A long helical surface that mixes hydrophobic and charged side chains poses an awkward chemical problem: a binder has to cover the greasy patches without stranding the charges beside them. The target here, a DUF4398 domain-containing protein from Hahellaceae, presented just such a surface. All structures and rankings below came from computation, and none was backed by experiment.

Target sequence: MKRTIISRWLTVGLCVGMLGACASAPKPDRQLVLAESRISEAKNNEAYQYAPVEIKNAEQHLTAAREALAKGNNLEARRLLEKAEKEADFAVTKSELAREEKTVKEVRAAIKDLKREINTNTGGASE

Starting binder: ARSEIEIMIAAAQFTKDMFEALKDRLERLIRKGGSDPGPIRRALRILRSLARILRLLLERIKRA

The predicted pose of the binder on its target:
């Protein structure tokens, strides 16, 4: 008599348990790819040389996000990926500024050479 | 020829000074570490445009 009632409760309990597993946040797969791409862009701009703090912070947050994903913590992974993207963008910015310094130095030198050429030509006795 | 060279010097000097001023401002904002990335990205777009202008001016100077 009570065994048939227990069997019905076990069946209901299994169905309820299965429904609870679907409530987690979605995996941030697109954000992961974007963060990896931003860090790769920073590396392509020599960020280890020009923005070492920013690139190291971005990589640390990316690693922590991957660990959160492995544990199923999709919300935490998303937050960490947002930080990694922000820091990678800063790394790209600093690296591009530093790399453009070569162009600025070349322009400065070219200006100096042109000014010297003008002064030499105008220093002649006759024009 | 001389007035063209003086114009190129003035353009290159002005563009270089603007680039350096904006670069210094951006470096200060990034160093503080709390700045929003949106204004930084907008300013970086301006810097990229200035750098392109500098490279075009450099090529023109080399041909003169």
């Amino acid at each position: 008599m009570k065994r048939t009632i227990i069997s019905r409760w076990l069946t209901v309990g299994l169905c309820v348990g299965m429904l609870g597993a679907c409530a987690s946040a979605p995996k941030p797969d697109r954000q992961l790819v974007l963060a990896e791409s931003r860090i790769s862009e920073a590396k392509n701009n020599e960020a280890y040389q020009y923005a070492p703090v920013e690139i190291k912070n971005a990589e640390q947050h990316l690693t922590a996000a991957r660990e959160a994903l492995a544990k199923g913590n999709n919300l935490e992974a998303r937050r960490l990926l947002e930080k990694a993207e922000k820091e990678a963008d800063f790394a790209v910015t600093k690296s591009e500024l530093a790399r453009e310094e070569k162009t600025v130095k070349e322009v400065r030198a070219a200006i100096k050479d042109l000014k010297r050429e003008i002064n030499t030509n105008t220093g002649g006795a006759s024009e | 020829a001389r007035s063209e060279i003086e114009i190129m010097i003035a353009a290159a000097q002005f563009t270089k000074d603007m680039f350096e001023a904006l670069k210094d401002r951006l470096e200060r904002l990034i160093r503080k570490g709390g700045s929003d990335p949106g204004p930084i990205r907008r300013a970086l777009r301006i810097l990229r445009s200035l750098a392109r202008i500098l490279r075009l001016l450099l090529e023109r100077i080399k041909r003169a």

The binder was a 64-residue minibinder with two helices. It lay along a strip of the target running from Phe90 through Leu97, Val104, Val107 and Ile111 to Leu114, bordered by the acids Asp89, Glu96 and Glu100 and the bases Arg108 and Lys115. Each variant was made from, and compared with, the best design so far, called the parent sequence.

## Variant 1: position 20

The p.Glu20Asp substitution gave a poorer predicted binder and was dropped. Glu20, on the binder's first helix, had rested against the target's Val104 and formed a salt bridge with Arg108. Aspartate keeps the charge on a side chain one methylene shorter, which may have mattered in this setting, but the variant could not be placed reliably enough to tell.

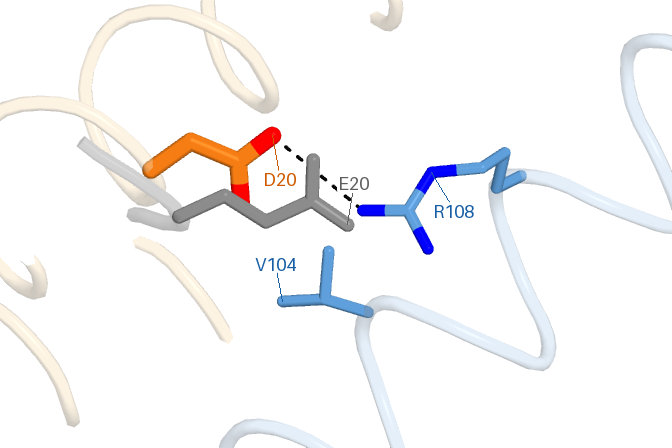
The p.Glu20Asp substitution near Val104 and Arg108, with the old side chain in gray, the new one in orange and target residues in blue. In every panel, a dashed line is a polar contact in that particular model; a bond that most other predictions lack is treated as absent in the text.

## Variant 2: position 9

With p.Ile9Leu, predicted affinity decreased. Ile9, on the first helix, had leaned against the target's Leu114 and Lys115. Leucine is similarly hydrophobic but branches one carbon farther out, so shape was the likelier problem. No dependable model of the complex emerged to test this, and Ile9 stayed.

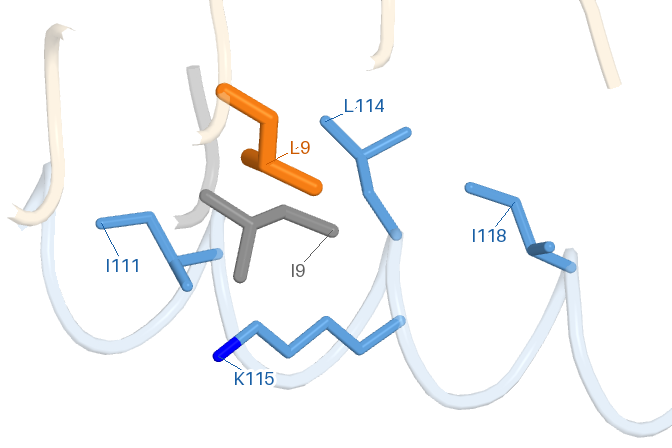
Close-up of p.Ile9Leu with the target's Ile111, Leu114, Lys115 and Ile118.

## Variant 3: position 6

The p.Glu6Ile variant ranked about level with the parent sequence and was not kept. Glu6, on the first helix, only grazed the target's Ile118, and isoleucine did no more. The position seemed too peripheral for a hydrophobic side chain to find much to bury.

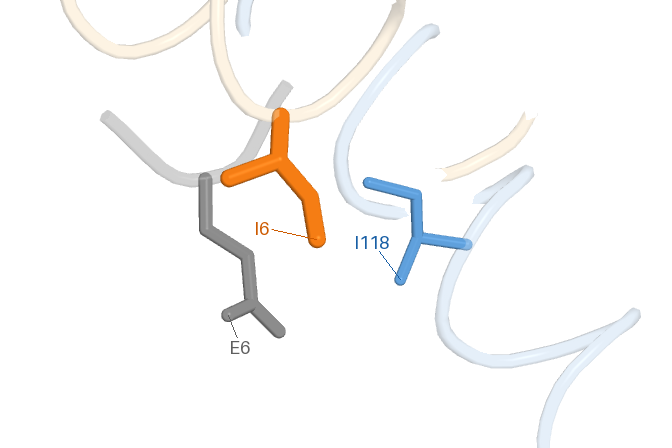
Close-up of p.Glu6Ile beside the target's Ile118.

## Variant 4: position 55

Predicted affinity was essentially unchanged by p.Arg55Leu, so the arginine remained. On the second helix, Arg55 had paired with the target's Glu100, whereas leucine lay against Thr103 and Val107. The binder also shifted, gaining contacts with the target's Leu97 and Glu101 and losing those with Leu114 and Ile118. The salt bridge was apparently dispensable, or the new packing compensated for it.

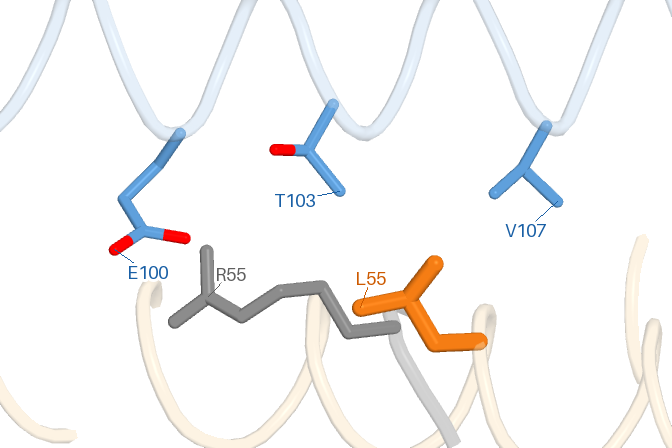
Close-up of p.Arg55Leu with the target's Glu100, Thr103 and Val107.

## Variant 5: position 9

The p.Ile9Val variant ranked worse and was set aside. Valine still reached the target's Leu114 and Lys115, although binder Ile5 lost Ile118 and binder Ile61 lost Ala110. Valine has isoleucine's branching with one carbon less, and leucine its size with different branching. Since both fell short, this position probably favored isoleucine's particular shape.

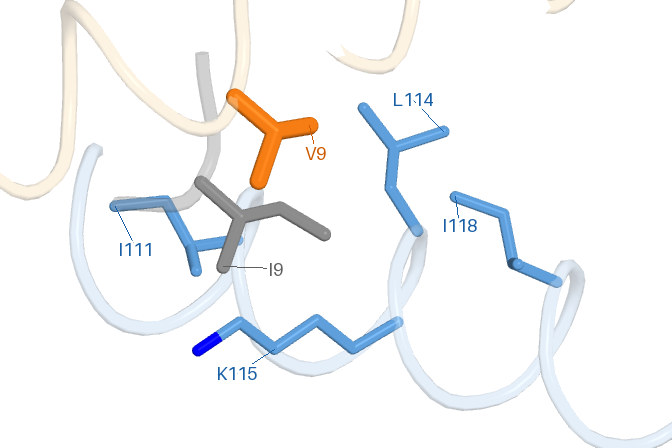
Close-up of p.Ile9Val with the target's Ile111, Leu114, Lys115 and Ile118.

## Variant 6: position 48

Introducing p.Arg48Tyr produced a far poorer predicted binder, which was discarded. Arg48, on the second helix, had formed a salt bridge with the target's Glu96. The variant had no trustworthy placement, but a rigid, neutral ring would plausibly be a poor replacement for a flexible cation on this acidic stretch.

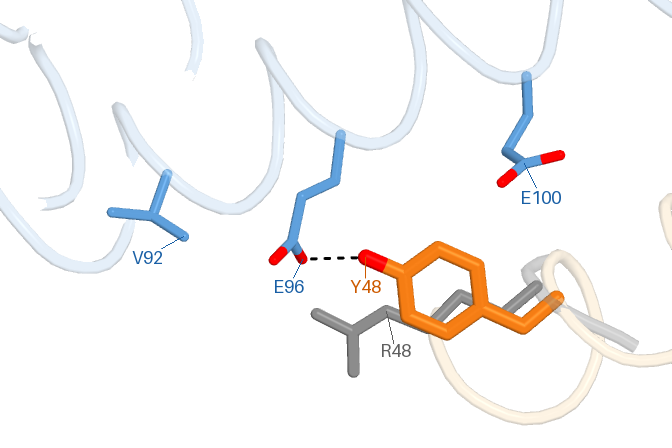
Close-up of p.Arg48Tyr with the target's Val92, Glu96 and Glu100.

## Variant 7: position 16

With p.Lys16Leu, predicted affinity increased, and this variant became the parent sequence. Lys16, on the first helix, had touched the target's Val104 and Arg108, bringing its positive charge close to the arginine's. Leucine preserved both contacts without the charge. The gain probably came from relieving that repulsion while supplying a side chain suited to the valine and the arginine's aliphatic stem.

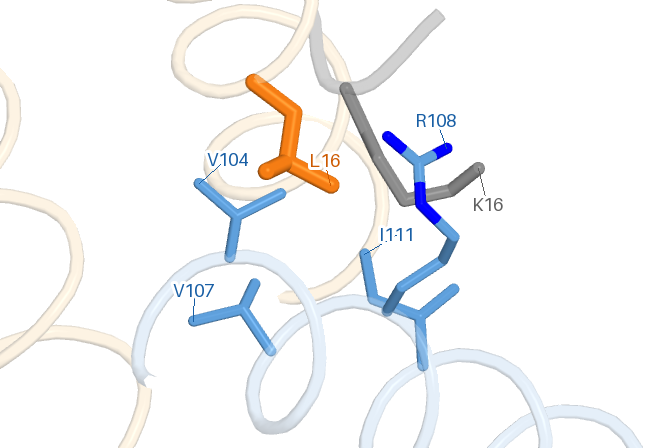
Close-up of p.Lys16Leu with the target's Val104, Val107, Arg108 and Ile111.

## Variant 8: position 51

The p.Ala51Arg variant ranked far worse than the new parent sequence and went no further. Ala51, on the second helix, had sat against the target's Glu100. Arginine kept that contact and added a salt bridge, while binder Leu26 gained the target's Leu97 and binder Arg48 lost its pairing with the target's Glu41. These contacts did not readily explain so large a fall; a bulky residue may have been hard to accommodate where alanine had fitted.

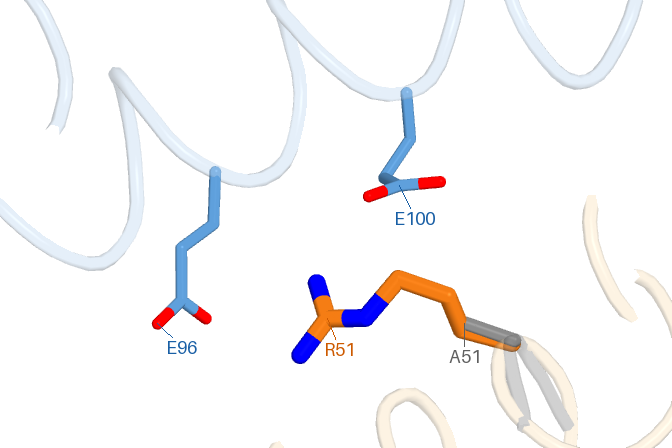
Close-up of p.Ala51Arg with the target's Glu96 and Glu100, the old binder superimposed on the new pose.

## Variant 9: position 30

There was no appreciable change in predicted affinity with p.Ile30Leu, and it was not adopted. Both side chains met the target's Phe90 and Thr93 from the first helix. Unlike position 9, this spot seemed indifferent to where the side chain branched.

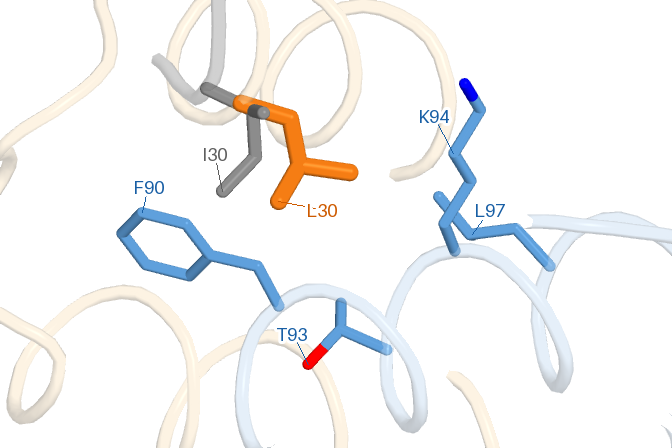
Close-up of p.Ile30Leu with the target's Phe90, Thr93, Lys94 and Leu97, the old binder superimposed on the new pose.

## Variant 10: position 55

The p.Arg55Lys variant was a comparable predicted binder, leaving the parent sequence in place. Lysine reproduced both the salt bridge to the target's Glu100 and the contact with Thr103. Taken with the earlier leucine, this suggested that the position had no special need for arginine.

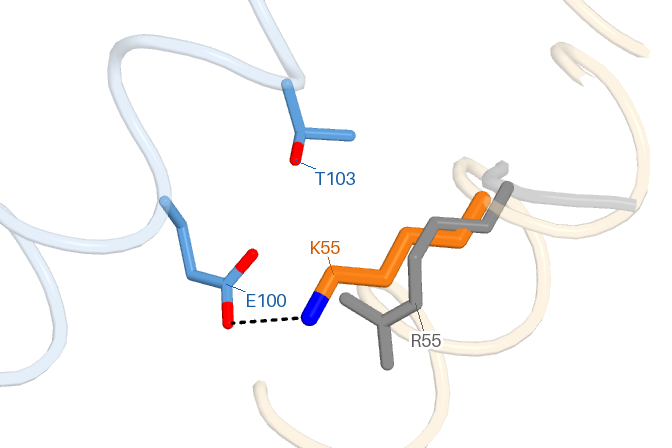
Close-up of p.Arg55Lys with the target's Glu100 and Thr103.

## Variant 11: positions 2, 19, 41 and 47

Together, p.Arg2Met, p.Phe19Leu, p.Arg41Lys and p.Leu47Ser sharply decreased predicted affinity, and none was retained. Binder Arg2, in a loop, had touched the target's Thr122, and Phe19, on the first helix, had covered Glu100 and Val104. On the second helix, Arg41 had paired with the target's Asp89 despite lying near its Arg38, and Leu47 had met Leu97. Shrinking Phe19 and making Leu47 small and polar could both have cost hydrophobic packing, but the complex was too uncertain to interpret, and no single substitution could be blamed.

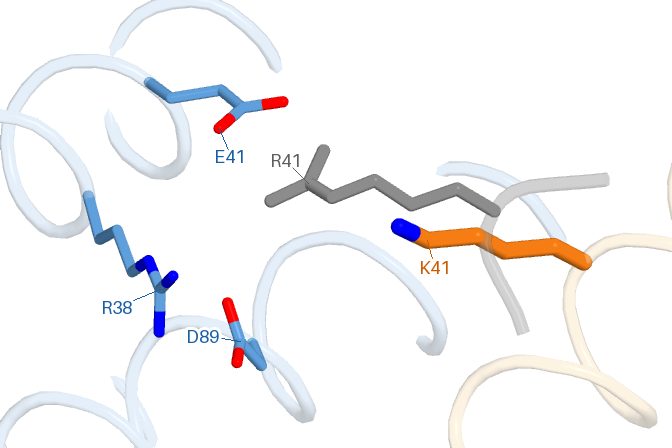
Close-up of p.Arg41Lys with the target's Arg38, Glu41 and Asp89.

## Variant 12: positions 12, 19, 58 and 61

The combination of p.Ala12Lys, p.Phe19Tyr, p.Leu58Val and p.Ile61Val ranked far worse and was rejected. In the parent sequence, Ala12 had faced the target's Ile111 and Phe19 its Glu100 and Val104. On the second helix, Leu58 had contacted Glu106 and Val107, and Ile61 had contacted Ala110 and Leu114. The substitutions added a charge and a hydroxyl along the hydrophobic strip and trimmed two aliphatic side chains. Any of these might have hurt, and no reliable structure was obtained.

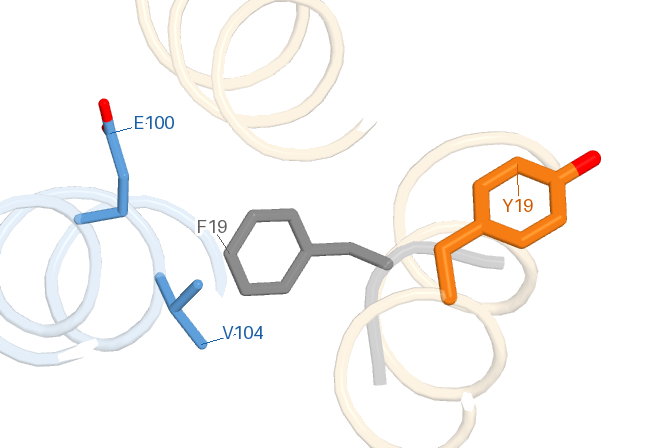
Close-up of p.Phe19Tyr with the target's Glu100 and Val104, the variant superimposed on the earlier design's pose.

## Variant 13: position 58

Predicted affinity fell with p.Leu58Tyr, so leucine stayed. Tyrosine held on to the target's Val107 but exchanged Glu106 for Ala110. Elsewhere, binder Leu16 lost Val104, Ile5 lost Leu114 and Ile118, and Phe19 and Lys23 reached the target's Glu101, which also came near binder Glu27, a like charge. The larger ring may have nudged the helices into a less comfortable fit.

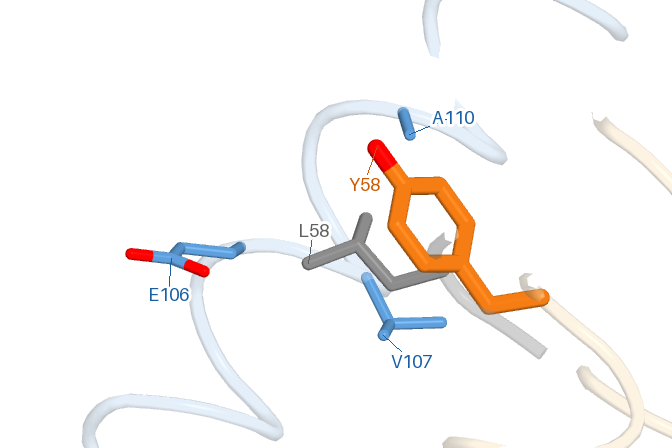
Close-up of p.Leu58Tyr with the target's Glu106, Val107 and Ala110.

## Variant 14: position 54

The p.Leu54Gly variant ranked much like the parent sequence and was not carried forward. Leu54, on the second helix, had lain against the target's Val107, which glycine scarcely brushed. Binder Ile5 and Ile9 lost Leu114, while Asp17 gained a salt bridge to the target's Arg108 and Phe19 reached Glu101. Glycine usually costs both packing and helix stability, so the new contacts may have offset the loss.

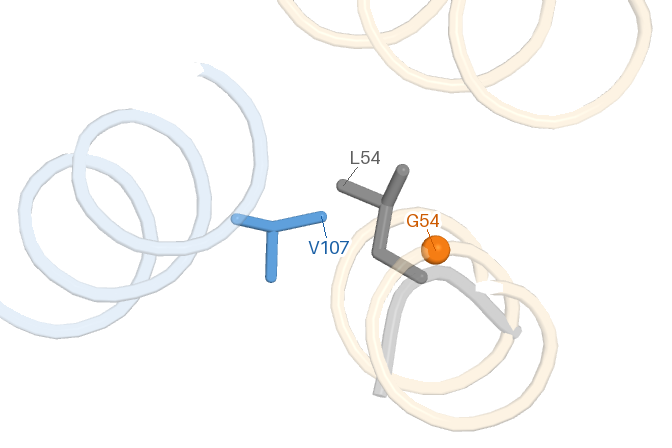
Close-up of p.Leu54Gly with the target's Val107, the old binder superimposed on the new pose.

## Variant 15: position 48

The p.Arg48Lys substitution yielded a better predicted binder, which became the parent sequence. Arginine had bridged the target's Glu41 and Glu96. Lysine kept only the Glu96 bridge but lay against Glu100 as well as Glu96. Binder Phe19 also gained the target's Leu97, and Lys23 gained Glu101, though Glu27 approached that same acid. Considering the tyrosine result too, the position seemed to favor a positive charge, with the slimmer lysine perhaps allowing a snugger fit.

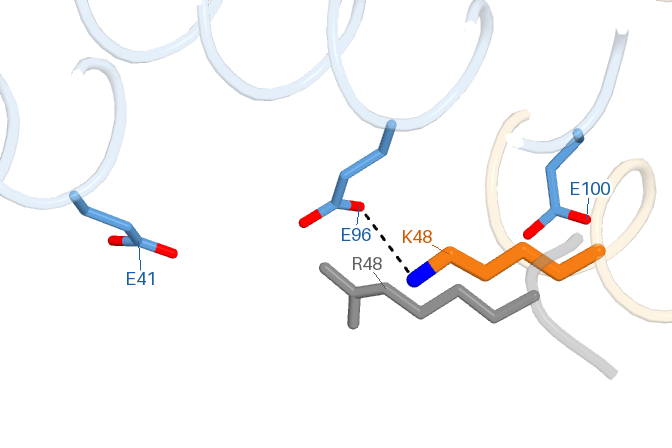
Close-up of p.Arg48Lys with the target's Glu41, Glu96 and Glu100.

## Variant 16: position 30

In this new background, p.Ile30Leu left predicted affinity about where it had been and again was not kept. Either side chain touched the target's Phe90, Thr93 and Lys94. A backbone hydrogen bond from binder Gly33 to the target's Lys86 disappeared without evident cost.

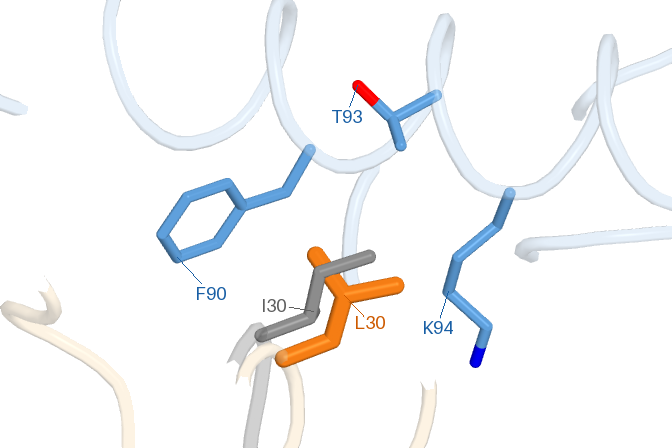
Close-up of p.Ile30Leu with the target's Phe90, Thr93 and Lys94.

## Variant 17: positions 7, 20, 40 and 55

A variant combining p.Ile7Arg, p.Glu20Asp, p.Ile40Ala and p.Arg55Gln ranked better, and all four substitutions were kept. Position 7, on the first helix, had no persistent target contact before or after. Asp20 maintained the salt bridge to the target's Arg108, so aspartate could reach it here, despite its poorer showing alone in the starting design. On the second helix, Ala40 retained the target's Phe90 but lost Thr93. Gln55 still touched Thr103, giving up the hydrogen bond to it and the salt bridge to Glu100.

Meanwhile, binder Pro37 settled against the target's Lys86 and Asp89, and Leu26 against Leu97, as Ile5 and Ile9 left Leu114. The smaller Ala40 may have let the binder sit closer near Phe90, but no substitution could be credited individually.

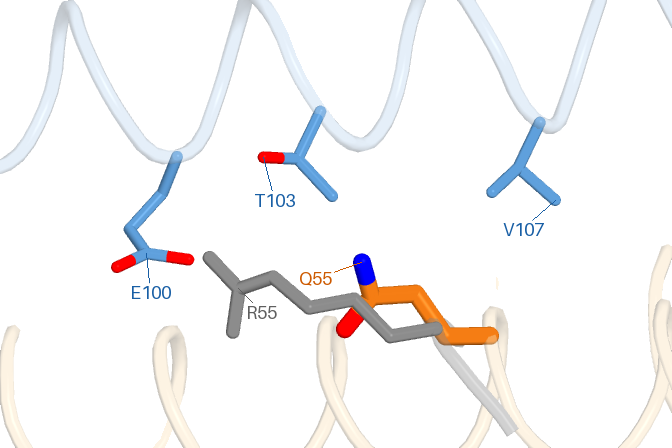
Close-up of p.Arg55Gln with the target's Glu100, Thr103 and Val107.

## The resulting design

Variant 17 was the best design overall, a far better predicted binder than the start, with a confidently modelled interface. It carried p.Ile7Arg, p.Lys16Leu, p.Glu20Asp, p.Ile40Ala, p.Arg48Lys and p.Arg55Gln.

Final sequence: ARSEIERMIAAAQFTLDMFDALKDRLERLIRKGGSDPGPARRALRILKSLARILQLLLERIKRA

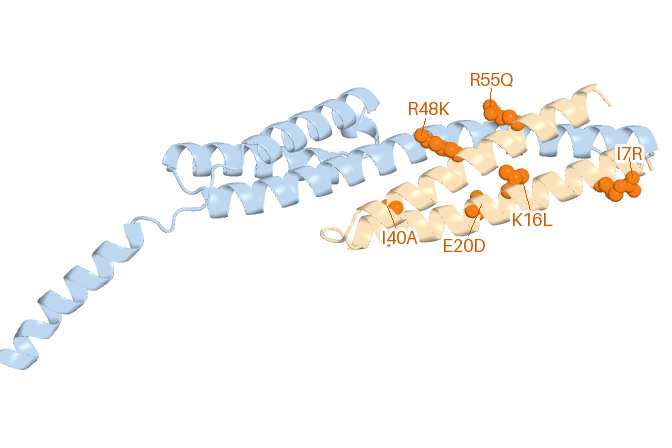
The final complex, with the target in pale blue, the binder in pale orange and side chains that differ from the start as orange spheres.

## What this target wanted

The predictions favored nonpolar side chains along the target's hydrophobic strip. In the final model, binder Ile30 and Ala40 covered Phe90, Leu26 and Leu44 covered Leu97, Phe19 covered Val104, Leu58 covered Val107, Ala12 faced Ile111, and Ile61 met Leu114. Several of these were never tested alone. Isoleucine was preferred at binder position 9, beside the target's Lys115, whereas positions 6, 30, 54 and 55 tolerated the changes made there singly.

Along the edges, the predictions favored matched charges. The clearest gains came from leucine at binder position 16, beside the target's Arg108, and lysine at position 48, beside Glu96. Binder Asp20, Lys23 and Arg41 supplied further salt bridges to the target's Arg108, Glu101 and Asp89, respectively.

The features to avoid, on these predictions, were a positive charge at binder position 16, tyrosine at 48 or 58, and arginine in place of the small Ala51. An extra salt bridge was no guarantee of a better ranking, and a side chain's fit appeared to matter as much as its charge.